# Fitting a minibinder to a pyridoxamine 5'-phosphate oxidase family protein

The target is a pyridoxamine 5'-phosphate oxidase family protein from Nocardioides, possibly a single domain of it: MSTVPGRHPHLAELPAFECWSLLETAEIARVAWTGPRGVLVVPVNYTISDGALWFRTTPGAEVVRDTTEGWVAVEVDSLDPQSRSGWSVVVRGPVGLVDAEEAPDRLAELRVWPPGLRTAYARVEPGEVTGRRLLPGA

The starting design is a helical minibinder of 77 residues: MSAERLERLSDEFLEIAERNLSPEKAEEFKEELEKLEREIEGMSDEEIKEYVMNGLAKLIYSMPPEAREYFIRVIEQ

Folding the sequences together gives this model.
């Protein structure tokens, strides 16, 4: 064991299955990618479905246009400053636009709004899923 | 992960799939598992461990939530 639990705050790597489990417990992610003027980061509502990460974006979304031959990074966390504990998971992989009928029902439920408004859906194919848990000290 | 542990894990997963998924879904599961087994040819044991666990997690999270628990329990043993 490389750490002594309960003495000082420390980071532990998360196994792949715990990363996926944690991703189902949150609703907000940060999507980061390289754009024409440098790195960009935006918050999105997301869901996990069919082994992939999905989020809504506007038509012509910069993230998809900017990453046609690269990966995005999607970070999700739950951190409590008071207890100094929590977790962070990063999903990296290619992103693409999908038709609304291919998107999970959960994302489609956000379409309860006036007709004529068009919303694009994005899907991230996970190439790498990694995570860290911040463990509280004594 | 050794090839022997992967084979035992694969056998247990196929049994769970046959018991708990429709025949169509169980066959899809089997095909994806066989794909993973082909993709690891030539990898070291360390590379296999990471690759297989990532692939299995993604596969299991593509299934209905009510079926996942049976698979996850096997992984955690």
């Amino acid at each position: 064991m490389s750490t002594v639990p309960g003495r000082h705050p420390h980071l532990a790597e998360l196994p792949a299955f715990e990363c996926w489990s944690l991703l189902e417990t949150a609703e907000i992610a940060r999507v980061a990618w390289t754009g024409p003027r440098g790195v960009l980061v935006v918050p999105v509502n997301y869901t996990i479905s069919d082994g992939a990460l999905w989020f809504r974006t506007t038509p012509g979304a910069e993230v998809v246009r900017d990453t046609t031959e690269g990966w995005v990074a999607v970070e999700v966390d739950s951190l409590d400053p008071q207890s100094r504990s929590g977790w962070s998971v990063v999903v990296r992989g290619p992103v693409g636009l999908v038709d609304a009928e291919e998107a999970p029902d959960r994302l489609a439920e956000l379409r309860v709004w006036p007709p004529g408004l068009r919303t694009a859906y994005a899907r991230v194919e996970p190439g790498e899923v990694t995570g860290r848990r911040l463990l509280p000290g004594a | 992960m050794s090839a022997e542990r992967l084979e035992r894990l694969s056998d247990e997963f196929l049994e769970i799939a046959e018991r708990n998924l429709s025949p169509e879904k169980a066959e899809e599961f089997k095909e994806e598992l066989e794909k993973l087994e082909r993709e690891i040819e030539g990898m070291s044991d360390e590379e296999i461990k990471e690759y297989v666990m990532n692939g299995l997690a993604k596969l299991i999270y593509s299934m209905p939530p009510e079926a996942r628990e049976y698979f996850i329990r096997v992984i955690e043993q």

The site has two parts. A target helix displays the nonpolar A16, F17 and W20, followed by S21 and the acidic E24. Beside it, loops present D50, G51, E125 and P126, with R123 on a nearby strand.

The binder starts with M53, A57 and I60 of helix 3 and I75 of helix 4 gathered around target F17. Its Y61 lies along the target helix, K58 and S62 reach the loops, and R68 pairs with target E24.

Every structure and binding effect here is computed, and none is measured. Each round edits the baseline, the best design up to that point, and is compared with it.

## Round 1: K58→L

This edit comes out behind in the prediction, and the baseline stays. Binder K58 lies against target W20 and G51, forms a salt bridge with E125 and donates a hydrogen bond to the P126 backbone. Leucine can make neither polar bond, which may be why the variant cannot be placed reliably.

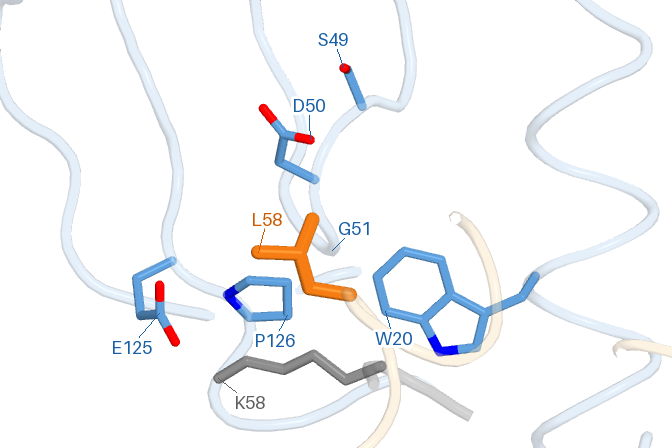
K58→L near target W20, E125 and P126, overlaid on the earlier pose, with the old side chain gray, the new one orange and target residues blue. The close-ups each come from a single predicted structure, whose polar contacts are dashed; some don't hold up in repeat predictions, and the text doesn't count them.

## Round 2: N54→H + Y61→I + R68→V

The result is a predicted loss, with an uncertain binding position. In the baseline, binder N54 only grazes target A16, but Y61 covers W20, S21 and E24, and R68 pairs with E24. Giving up a broad ring and a salt bridge is a plausible cost, though the edits cannot be judged separately.

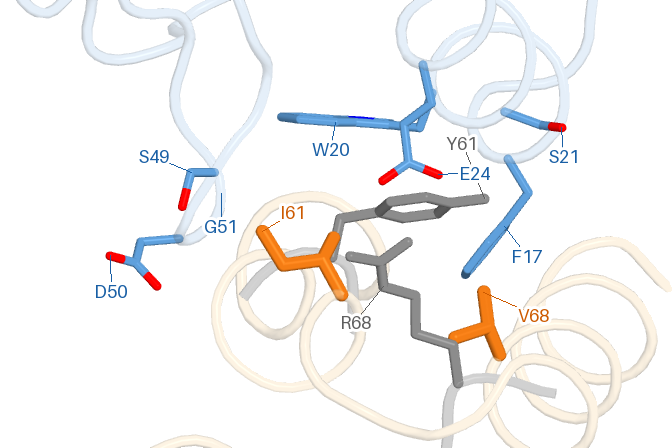
Y61→I and R68→V near target W20, S21 and E24, overlaid on the earlier pose.

## Round 3: I72→W

The prediction comes out level, so I72 stays. On binder helix 4, tryptophan settles against target F17, which isoleucine only brushes. Binder I60 and I75 lose their hold on that same ring, however, while K25 gains bonds to target D50. The larger side chain seems to exchange contacts without adding much.

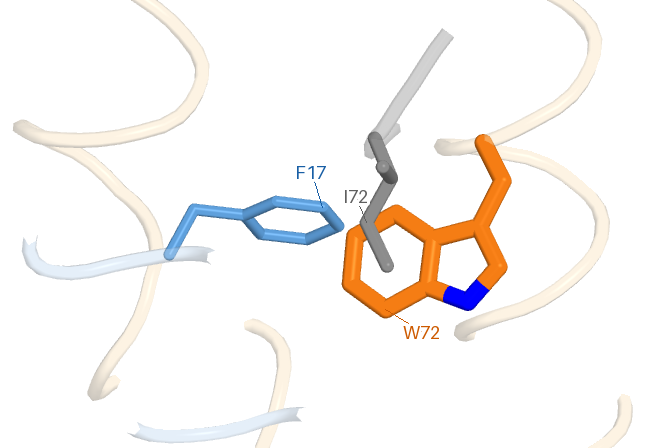
I72→W beside target F17.

## Round 4: K58→Y

Predicted binding is about unchanged, and lysine is retained. Tyrosine gives up the contact with target W20 and the bond to the P126 backbone, but rests against G51 and P126 and hydrogen-bonds to E125. Set beside the leucine result, this suggests that a hydrogen bond can stand in for the salt bridge.

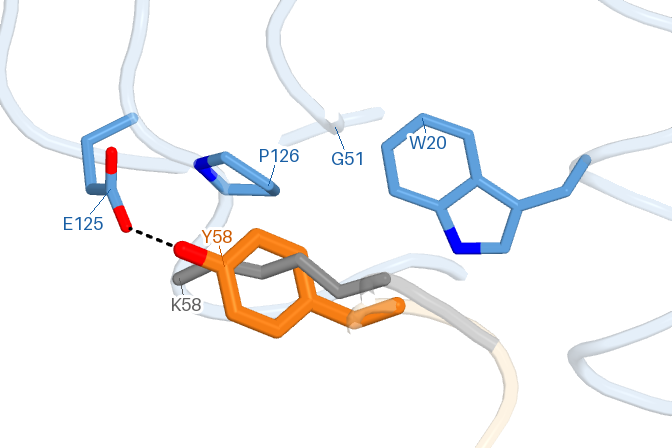
K58→Y among target W20, G51, E125 and P126.

## Round 5: S62→A

A predicted gain makes this the new baseline. Serine and alanine both sit against target D50, so the local contact does not explain it. Elsewhere, binder K25 and N54 gain hydrogen bonds to the target backbone at D50 and A16, respectively, and I75 leaves F17. Alanine favors helices and may steady helix 3.

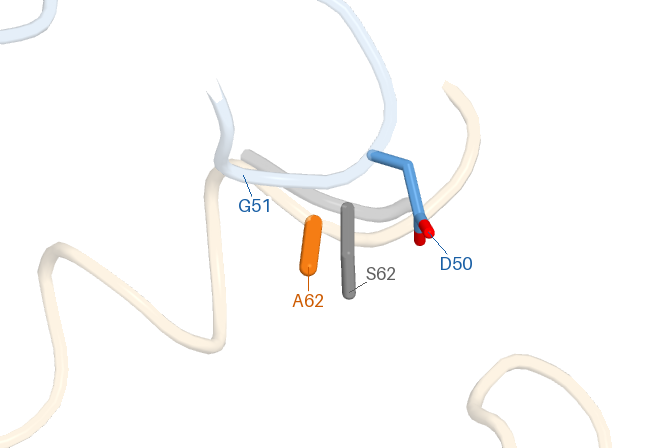
S62→A beside target D50 and G51.

## Round 6: Y61→H

The variant draws level in the prediction, and tyrosine stays. Histidine keeps the contacts with target F17, W20 and S21, loses the one with E24 and adds a hydrogen bond to S21. Binder K25 also pairs with target E125. A smaller aromatic ring with a polar edge appears to serve about as well.

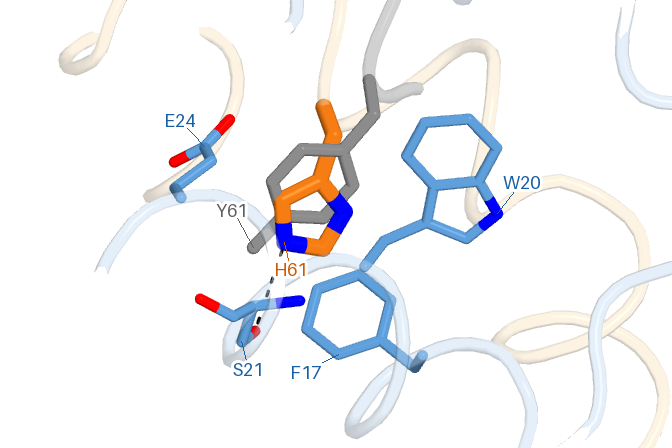
Y61→H against target F17, W20, S21 and E24.

## Round 7: Y61→L

Here the predicted loss is large, and the edit is dropped. The binder's tyrosine spans target F17, W20, S21 and E24, whereas the leucine variant finds no dependable placement. Hydrophobicity alone is apparently not enough: leucine lacks both the flat ring and the polar group that tyrosine and histidine share.

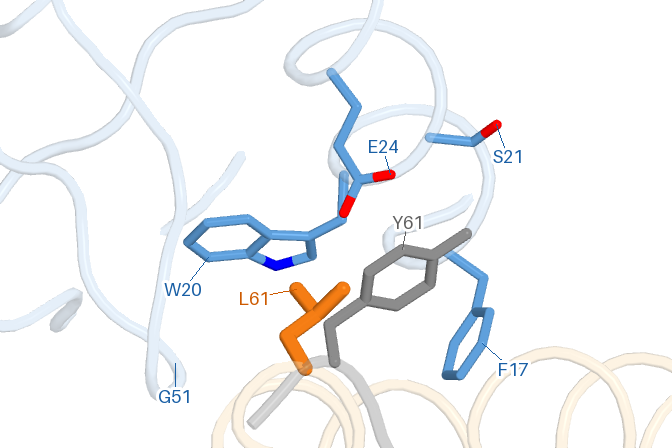
Y61→L near target F17, W20, S21 and E24.

## Round 8: K58→Q

Glutamine comes out ahead in the prediction and joins the baseline. It keeps lysine's contact with target W20, nestles against G51 and P126, and hydrogen-bonds to the G51 backbone and to E125. The salt bridge and the bond to the P126 backbone go, as does the bond from binder K25 to the D50 backbone. A neutral amide that can both donate and accept seems to suit this gap between loops better than a charge.

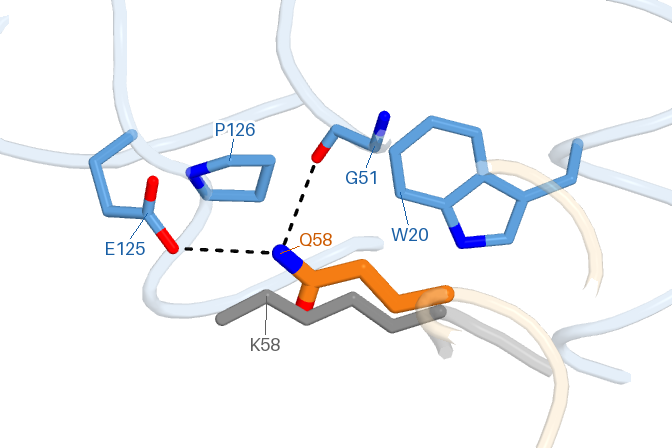
K58→Q among target W20, G51, E125 and P126.

## Round 9: K25→N + I72→S

The pair falls far behind in the prediction, with no trustworthy pose. In the baseline, K25 on binder helix 2 touches target D50, and I72 now rests on F17. The edits remove a positive charge by the acidic loop and nonpolar cover from the ring, and either could be responsible.

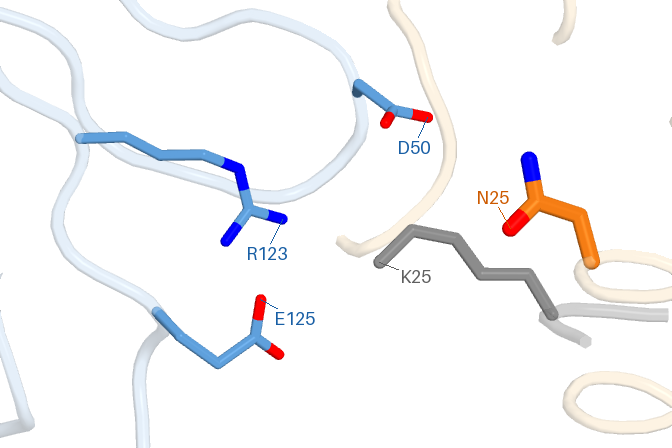
K25→N near target D50, R123 and E125, overlaid on the earlier pose.

## Round 10: Q58→D + Y61→W + A62→V

These edits bring a large predicted loss and leave the complex unresolved. Aspartate shortens binder residue 58 and puts a negative charge near its partner, target E125. Tryptophan adds bulk over the target helix, and valine does so beside D50. Repulsion and crowding are both possible causes.

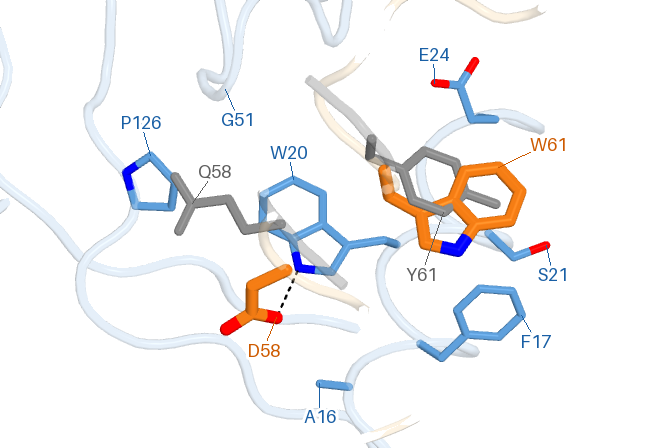
Y61→W and Q58→D near target F17, W20, E24, G51 and P126.

## Round 11: L36→A + P65→R + V74→I

Together these give a predicted gain, and all three are carried forward. Binder positions 36 and 74 have no lasting target contact before or after. On helix 4, arginine replaces a proline that also had none, and joins R68 in pairing with target E24. Binder K25 also bonds to target D50. The added salt bridge at E24 is a likely contributor, but it is not tested alone.

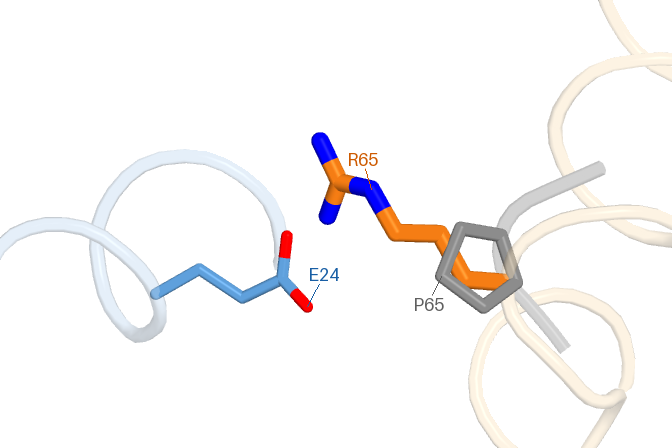
P65→R beside target E24.

## Round 12: Q58→L + Y61→F + R65→W

This variant comes out far behind in the prediction and has no credible placement. Each edit strips a polar group from the binder: the amide bonded to target G51 and E125, the tyrosine hydroxyl, and a charge paired with E24. Leucine at 58 has already cost something alone, so the round says little about phenylalanine at 61.

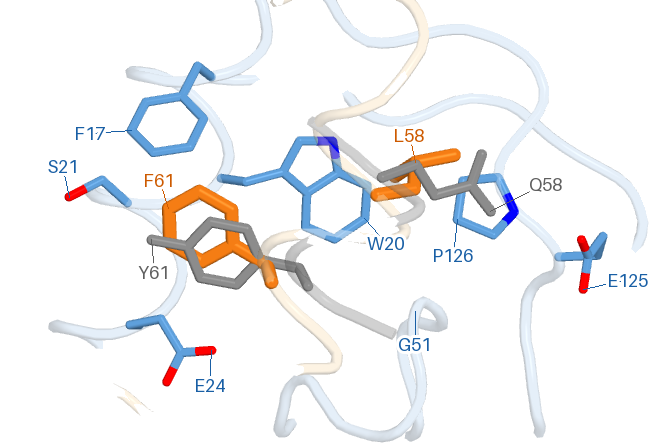
Y61→F and Q58→L near target F17, W20, E24, G51 and E125.

## Round 13: N54→I + Q58→V

The predicted loss is large, and the pose is uncertain. Binder N54 now hydrogen-bonds to the target backbone at A16 and F17, and Q58 bonds to G51 and E125. Isoleucine and valine side chains can do neither job, so polar groups on the target may be left without partners.

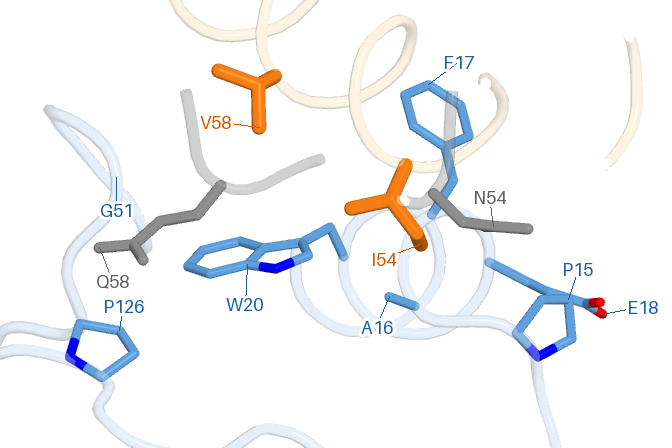
N54→I and Q58→V near target A16, F17, G51 and P126, overlaid on the earlier pose.

## Round 14: L9→E + K25→R

The pair comes out ahead in the prediction and becomes the baseline. Binder position 9, on helix 1, makes no steady target contact in either form. At 25, arginine keeps lysine's salt bridge and backbone bond to target D50, then adds a bond to the G51 backbone and a salt bridge to E125.

Its broad guanidinium group seems able to link both acidic loops, despite the like charge of target R123 nearby. Binder Y61 gains contact with target S21 but loses a backbone bond to G51, and Q58 slips off P126. Arginine is the likelier source of the gain, though E9 may contribute.

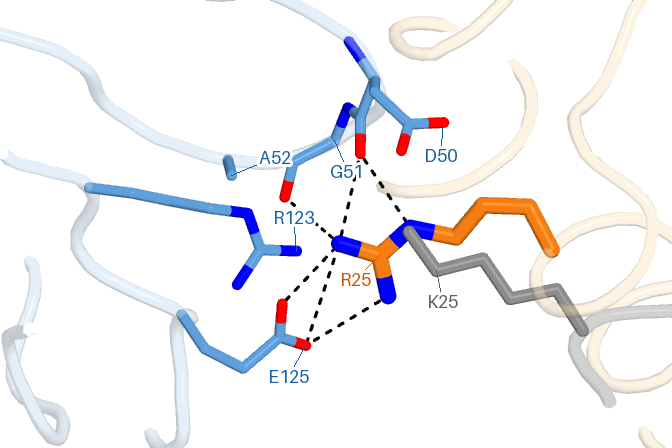
K25→R among target D50, G51, R123 and E125.

## Round 15: S22→A + R25→Y + I60→L

A large predicted loss follows, and the binder shifts on the target. Of arginine's network with target D50, G51 and E125, tyrosine retains only a hydrogen bond to E125. Binder L60 still meets target F17, and A22 gives up just a glancing contact with D50. The lost network is the most visible explanation, although it is not isolated.

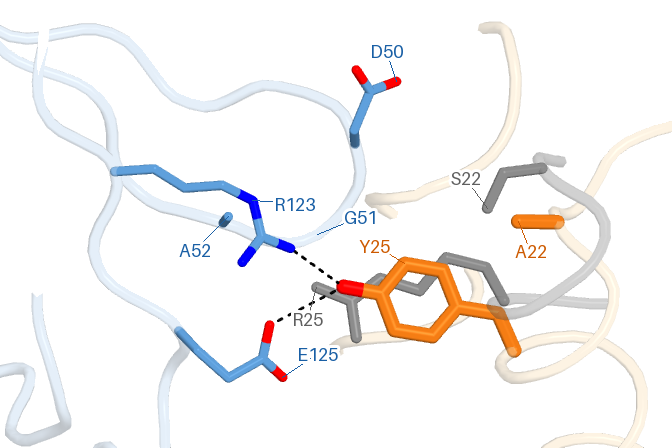
R25→Y and S22→A near target D50, G51 and E125.

## Round 16: Y61→R

On its own, this edit falls far behind in the prediction, with no reliable pose. Arginine might pair with target E24, but binder R65 and R68 already do. A flexible, charged chain is probably a poor substitute for a ring lying against target F17 and W20.

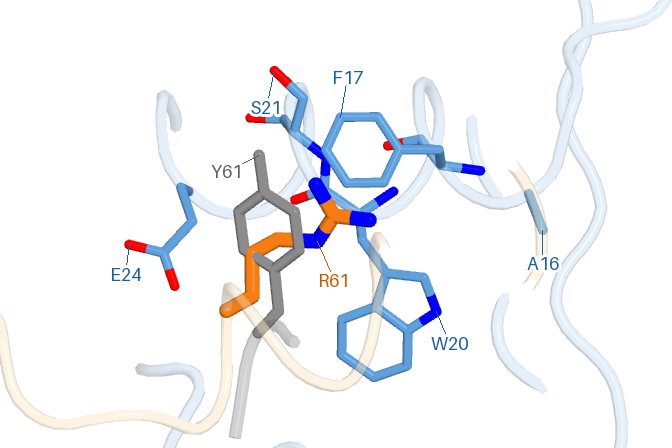
Y61→R near target F17, W20, S21 and E24, overlaid on the earlier pose.

## Round 17: R25→K + M53→E + A62→S

The combination is a predicted loss and is set aside. Lysine keeps target D50 but lets go of G51 and E125. Binder E53 bonds to the target backbone at A16 and F17 while N54 loses those same bonds, and S62 adds a bond to the D50 backbone. The new bonds apparently do not compensate, and two of these edits reverse changes made in earlier gains.

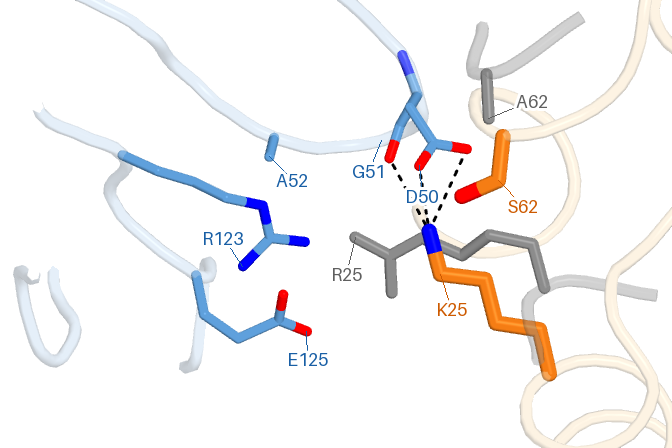
R25→K and A62→S near target D50, G51 and E125.

## Round 18: A57→I + R65→Y + R68→H

This design ends far behind in the prediction, and its placement is unclear. Binder A57 fits closely against target A16, F17 and W20, where isoleucine may be too large. The other edits remove both arginines paired with target E24. Crowding, lost charge or both could account for the result.

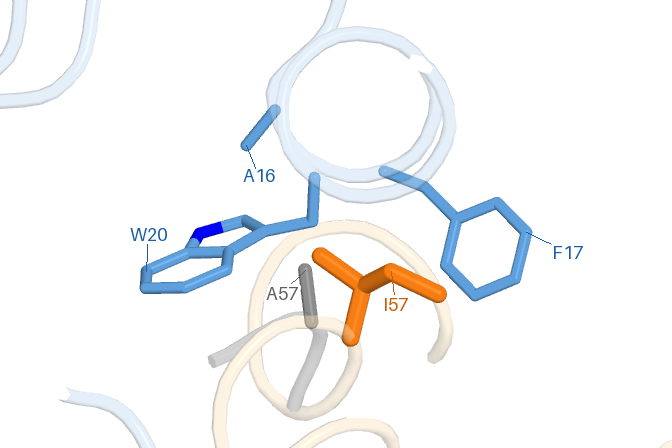
A57→I near target A16, F17 and W20, overlaid on the earlier pose.

## Round 19: S22→P + Y61→R

The outcome is a large predicted loss, with no dependable pose. S22, in a binder loop, only skims target D50, whereas Y61 covers the target helix. Arginine at 61 is comparably costly alone, so proline brings no evident rescue and its own effect remains unknown.

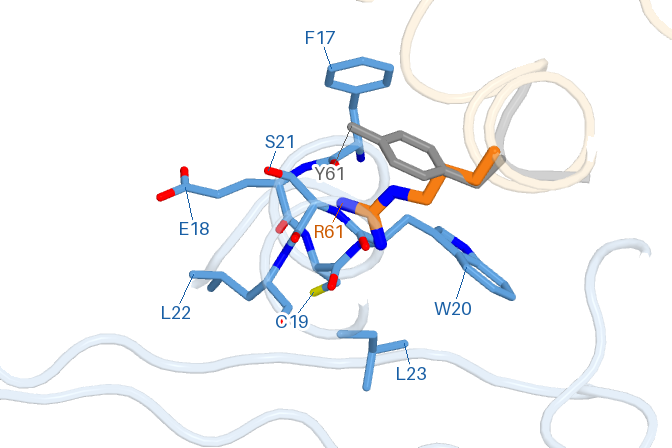
Y61→R near target F17, W20 and S21, overlaid on the earlier pose.

## What the target wants

The best design is the baseline from round 14, carrying L9→E + K25→R + L36→A + K58→Q + S62→A + P65→R + V74→I. It comes out far ahead of the start in the prediction, with a confidently modelled interface.

Its sequence is: MSAERLERESDEFLEIAERNLSPERAEEFKEELEKAEREIEGMSDEEIKEYVMNGLAQLIYAMPREAREYFIRIIEQ

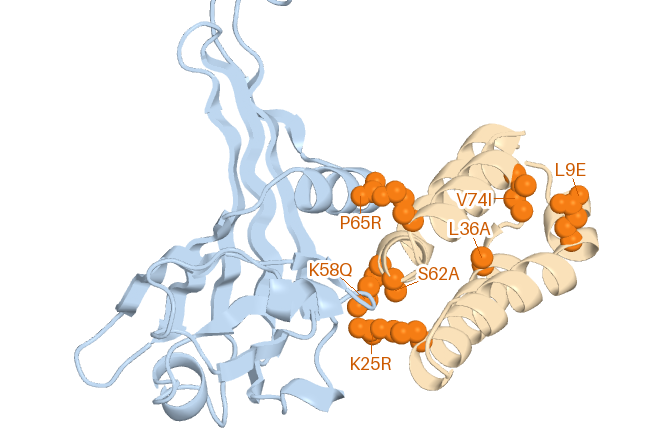
The whole final complex, with the target pale blue, the binder pale orange and side chains that differ from the start shown as orange spheres.

On the target helix, the predictions favor an aromatic ring with a polar group at binder position 61, either tyrosine or histidine. Binder M53, A57, I60 and I72 provide nonpolar cover for target F17, while N54 bonds to the adjacent backbone and arginines at 65 and 68 meet target E24.

At the target loops, they favor glutamine at binder position 58, bonded to G51 and E125, and alanine at 62, against D50. Arginine at 25 links D50, G51 and E125, though its support, like that for R65, comes from combined edits.

The clearest things to avoid are leucine at 58 and leucine or arginine at 61, each a predicted loss alone. Combined edits also caution against enlarging A57, placing an acid at 58, or removing the positive charges that face the target's acidic residues.